# Varying a minibinder against a spore coat protein

The starting design is a helical, 86-residue minibinder that lays its first two helices and their connecting loop against a spore coat protein from Bacillota. All structures and binding outcomes here come from computation, not measurement.

Target sequence: MLTQKELLHLEDFLGGEQSCVKTMNHLASTVQDNQCKQLFQQFAQKSQQHFQTVSKYLNNGQKLQ

Starting design: LEELLRALTNRYRDIRDVRKEADKTNMSDSLRRSFKDFVRRQQSYTKYAYLVVKIDVLRRLGYTGIDEDAVLEDVDRLMEAVDNEN

Helix 1 runs along target Leu39, Phe43, His50 and Tyr57, while helix 2 covers a stretch from target Glu6 to Met24. Each variant is made from, and compared with, the best design so far, called the template.

## N26H

Loop residue Asn26 only grazes target Asp33 and Cys36. Histidine is predicted to be neutral, so the template stays. Its contact is equally marginal, which probably explains the tolerance.

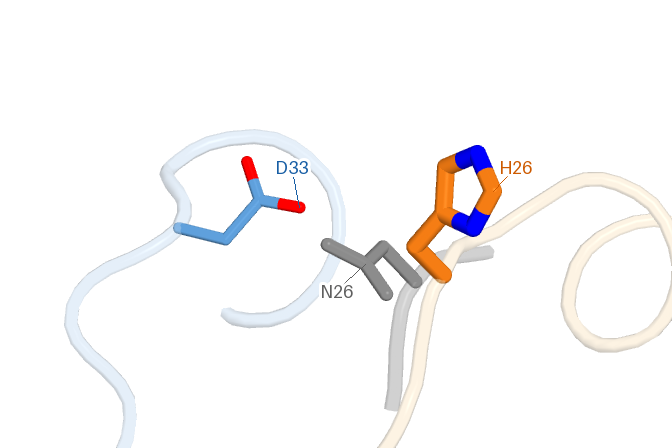
N26H near target Asp33, with the old side chain gray, the new one orange and the target blue. Here and below, any dashes link polar atoms that lie close in one sampled model; the text counts only contacts that most of the models share.

## D56E

Asp56, in helix 2, sits near the like-charged target Glu6. Predicted affinity increases, and this variant becomes the template. The charges remain close, but glutamate reaches target Leu2, suggesting that its extra length helps.

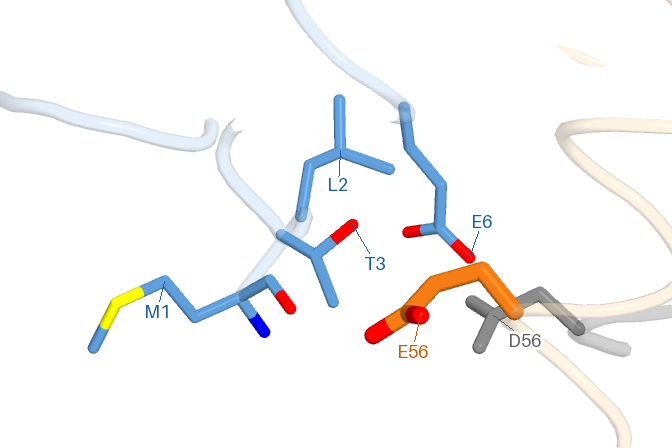
D56E with target Met1, Leu2, Thr3 and Glu6.

## D14A+A49W+V53L

Asp14 in helix 1 touches target Lys46 and hydrogen-bonds to His50; in helix 2, Ala49 meets target Phe13 and Val53 meets target Leu10. The modelled interface deteriorates sharply, and the variant is dropped. No reliable bound arrangement emerges. Tryptophan may crowd a tight space, or the lost hydrogen bond may matter, but the effects cannot be separated.

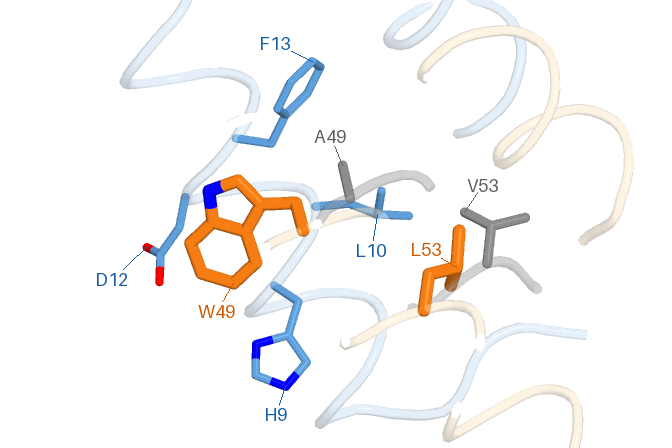
A49W and V53L with target His9, Leu10, Asp12 and Phe13.

## E56H+R60E

In helix 2, Glu56 lies by target Leu2 and Glu6, while Arg60 brushes target Met1, Leu2 and Gln65. The pair is predicted to strengthen binding and is kept. His56 contacts target Met1 and Leu2 and hydrogen-bonds to Glu6, and both new residues hydrogen-bond to the Met1 backbone. Replacing charge repulsion with polar contacts plausibly helps, though neither change is tested alone.

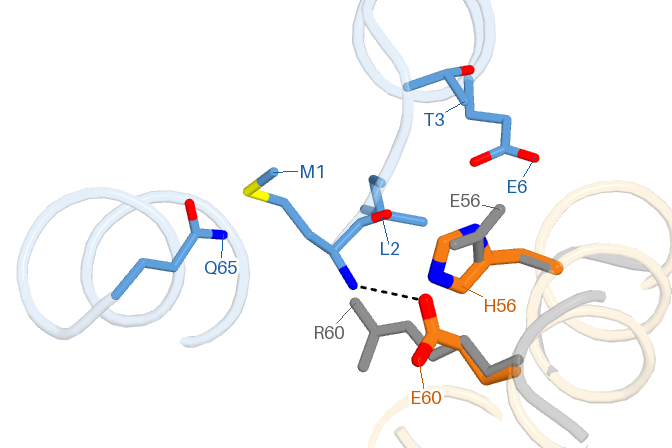
E56H+R60E with target Met1, Leu2, Glu6 and Gln65.

## R11I+H56F

Arg11 in helix 1 forms a salt bridge with target Glu17, hydrogen-bonds to Ser47 and touches Phe43 and His50. Binder His56 hydrogen-bonds to target Met1 and Glu6. Predicted affinity holds about level, and the template stays. Ile11 rests against target Phe13 and His50, and Phe56 against target Met1 and Leu2. Nonpolar contact may offset the lost polar bonds.

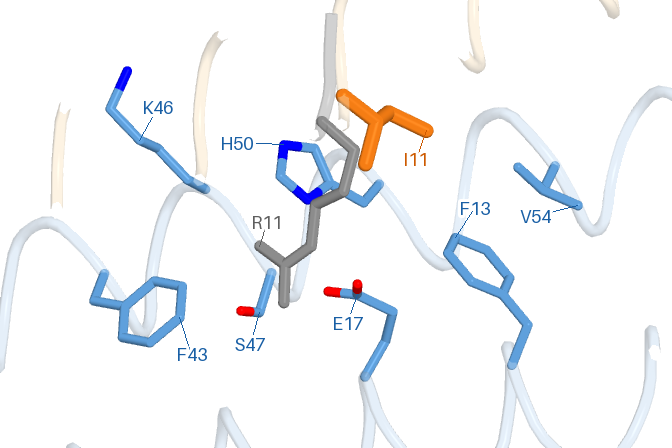
R11I with target Phe13, Glu17, Ser47 and His50.

## A22H+Y45M

Ala22 in helix 1 skims target Leu39, and Tyr45 in helix 2 leans on target Phe13. The variant comes out even in the prediction and is set aside. His22 remains peripheral, while Met45 meets target Phe13 and Gly16, apparently an adequate substitute for the ring.

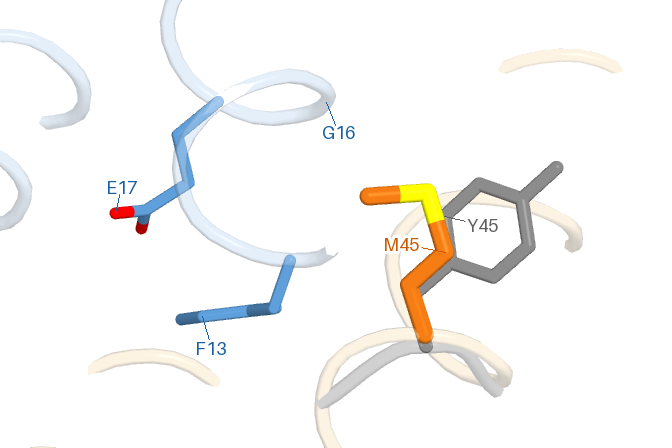
Y45M with target Phe13, Gly16 and Glu17.

## T46I+L51W

In helix 2, Thr46 lightly touches target Phe13, and Leu51 has no consistent target partner. Predicted affinity decreases, so neither change is kept. Ile46 sits more firmly against target Phe13, and Trp51 stays out of the interface. These contacts do not explain the decline.

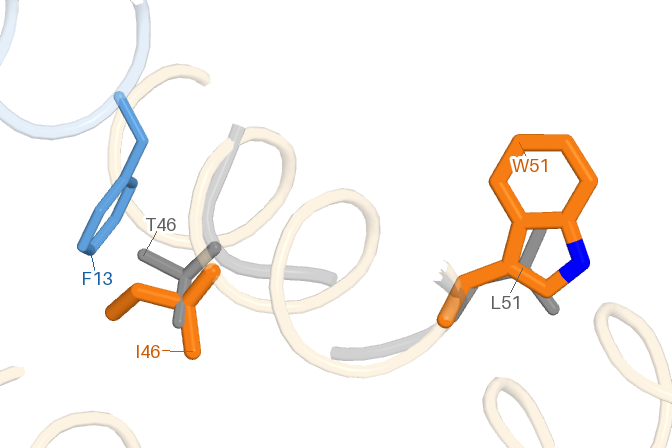
T46I+L51W with target Phe13.

## V52A

Val52, in helix 2, lies against target Glu6 and His9. Shortening it is predicted to be neutral, and the template keeps valine. Alanine reaches the same partners, so the extra methyl groups seem dispensable here.

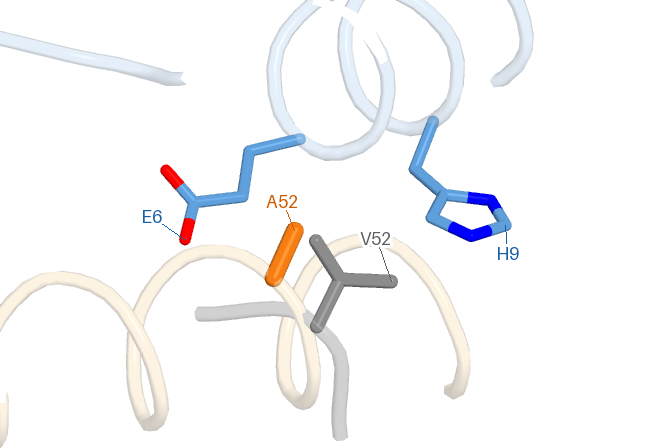
V52A with target Glu6 and His9.

## E3A+F35Q+E60L

Glu3 in helix 1 hydrogen-bonds to target Tyr57. In helix 2, Phe35 nestles among target Met24, Leu39, Phe40 and Phe43, and Glu60 bonds to the target's Met1 backbone. The combination is predicted to weaken binding and is discarded. Both hydrogen bonds disappear, and Gln35 only grazes target Phe40. Removing an aromatic ring from a hydrophobic patch is a likely cause, though it is not isolated.

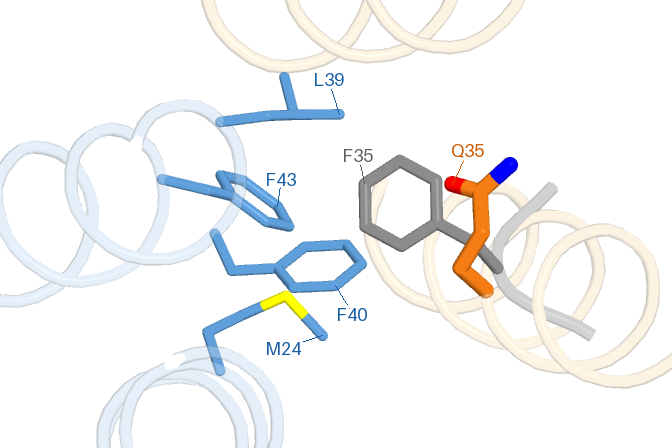
F35Q with target Met24, Leu39, Phe40 and Phe43.

## Y48F

Tyr48 in helix 2 makes faint contact with target His9. The prediction barely moves, leaving the template as it is. Phenylalanine settles against that histidine, and the hydroxyl appears to matter little.

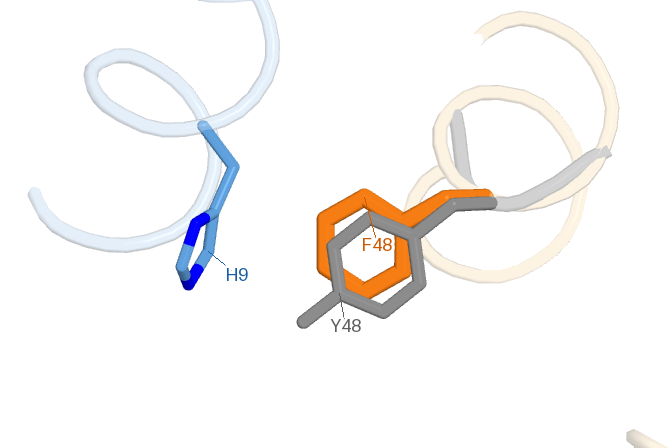
Y48F beside target His9.

## R11I+I15A+I55T

In helix 1, Arg11 engages target Glu17, Phe43, Ser47 and His50, and Ile15 touches target Phe43. Ile55 in helix 2 has no lasting target contact. This variant comes out ahead in the prediction and becomes the template.

Ile11 trades the salt bridge for contact with target Phe13 while still touching His50, and binder Asp14 gains a hydrogen bond to that histidine. Ala15 scarcely reaches target Phe43, and Thr55 remains unengaged. R11I gives the same contacts in the neutral pairing with H56F, so the accompanying changes probably influence the balance.

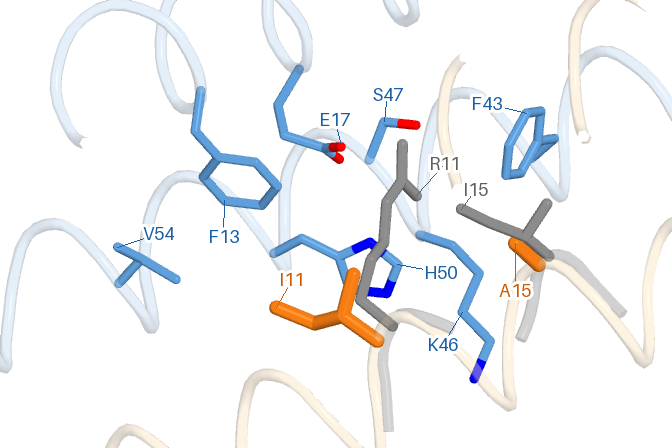
R11I and I15A with target Phe13, Glu17, Phe43 and His50.

## Q42L

Gln42 in helix 2 touches target Cys20 and hydrogen-bonds to the Gly16 backbone. Leucine leaves predicted affinity about the same and is not adopted. It contacts target Gly16, Cys20 and Phe43, perhaps an even exchange of a hydrogen bond for nonpolar packing.

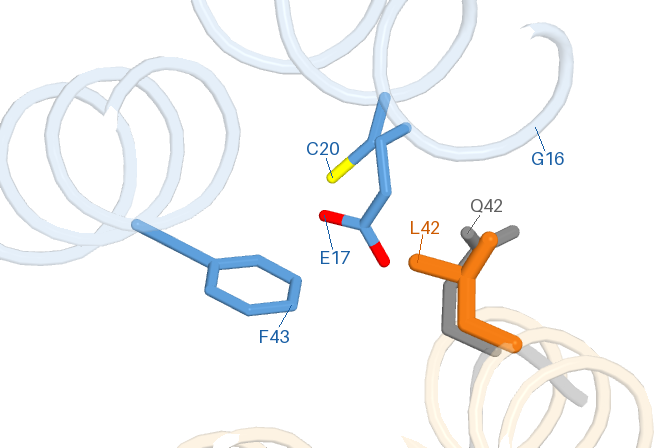
Q42L with target Gly16, Cys20 and Phe43.

## M27Y

Loop residue Met27 tucks against target Cys36 and Phe40. Tyrosine is predicted to be strongly deleterious, so methionine stays. Contact with target Phe40 disappears, and neighboring binder residues Thr25 and Asn26 also lose interactions. The rigid ring probably unsettles a loop that flexible methionine fits well.

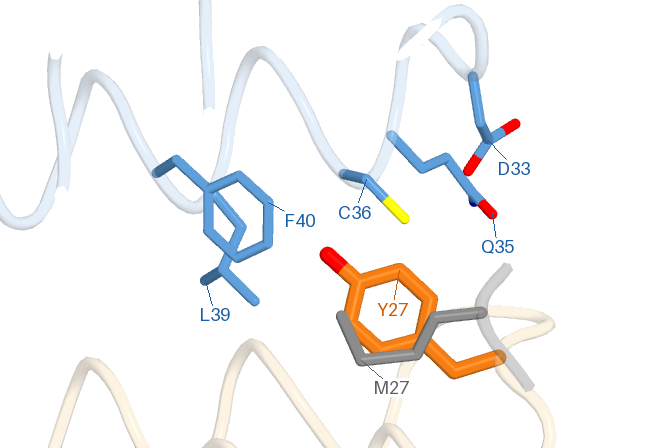
M27Y with target Asp33, Cys36, Leu39 and Phe40.

## L4I+T25R+V52Q

Leu4 in helix 1 meets target Val54 and Tyr57; loop residue Thr25 meets target Gln35, Cys36 and Leu39; and Val52 meets target Glu6 and His9. The variant comes out behind in the prediction and is dropped. Ile4 loses target Val54, while Gln52 keeps its partners. Arg25 bonds to the target's Gln35 backbone but leaves Cys36, and binder Asn26 loses its hydrogen bonds. A disturbed loop is one possible cause.

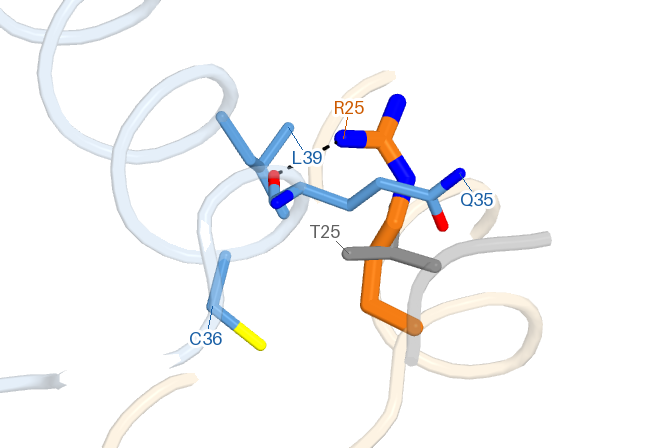
T25R with target Gln35, Cys36 and Leu39.

## V52A on the current template

Val52 still touches target Glu6 and His9, but the template now carries R11I+I15A+I55T. The modelled interface improves greatly, and alanine is kept. Its own partners are unchanged. Elsewhere, binder Leu1 and Leu4 reach target Leu64, and Asp14 forms a salt bridge with target Lys46, although some other contacts lapse. The smaller side chain may let this template settle differently in a way the earlier one does not.

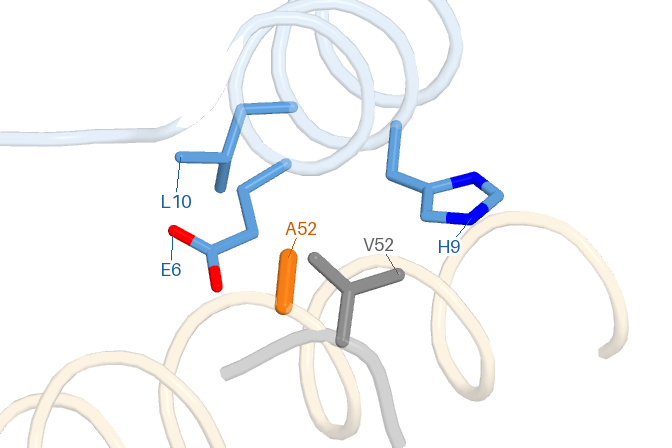
V52A with target Glu6, His9 and Leu10.

## F38Y

Phe38 in helix 2 covers target Cys20, Thr23 and Met24. The added hydroxyl is predicted to be neutral and is not carried forward. Tyrosine covers the same residues, suggesting that the ring does the work.

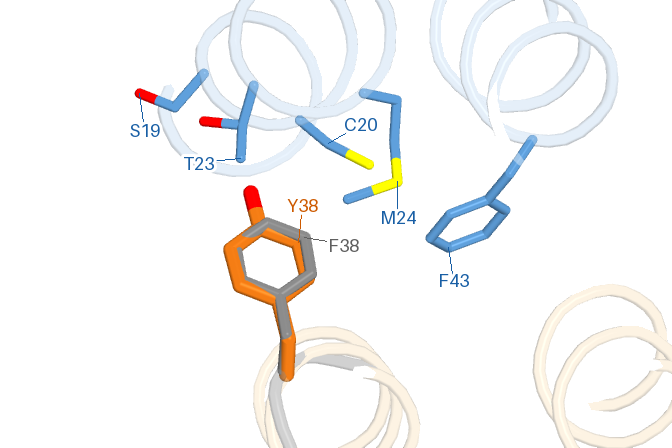
F38Y with target Cys20, Thr23 and Met24.

## The resulting design and the target's preferences

The best design carries R11I+I15A+V52A+I55T+D56H+R60E and comes out far ahead of the start in the prediction.

Final sequence: LEELLRALTNIYRDARDVRKEADKTNMSDSLRRSFKDFVRRQQSYTKYAYLAVKTHVLRELGYTGIDEDAVLEDVDRLMEAVDNEN

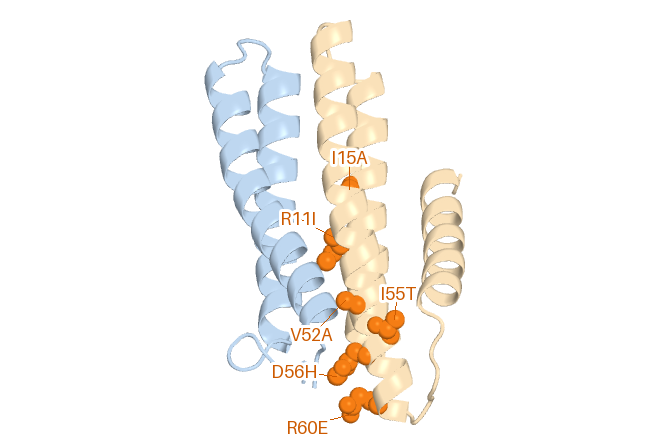
The final complex, with the target pale blue, the binder pale orange and changed side chains as orange spheres.

The predictions favor a hydrophobic center: methionine at binder position 27 and phenylalanine at 35 against the patch around target Phe40, with an aromatic ring at 38 beside target Met24. In helix 1, the favored combination places Leu4 by target Val54, Ile11 by target Phe13, and Asp14 by target Lys46 and His50. Near target Glu6, the predictions favor a small residue at 52, depending on the background, and histidine at 56 together with glutamate at 60.

Binder positions 26, 42 and 48 tolerate the replacements tried. The predictions argue most directly against tyrosine at 27. A polar residue at 35, tryptophan at 49, arginine at 25 and removal of Asp14 also warrant caution, though each is seen only alongside other changes.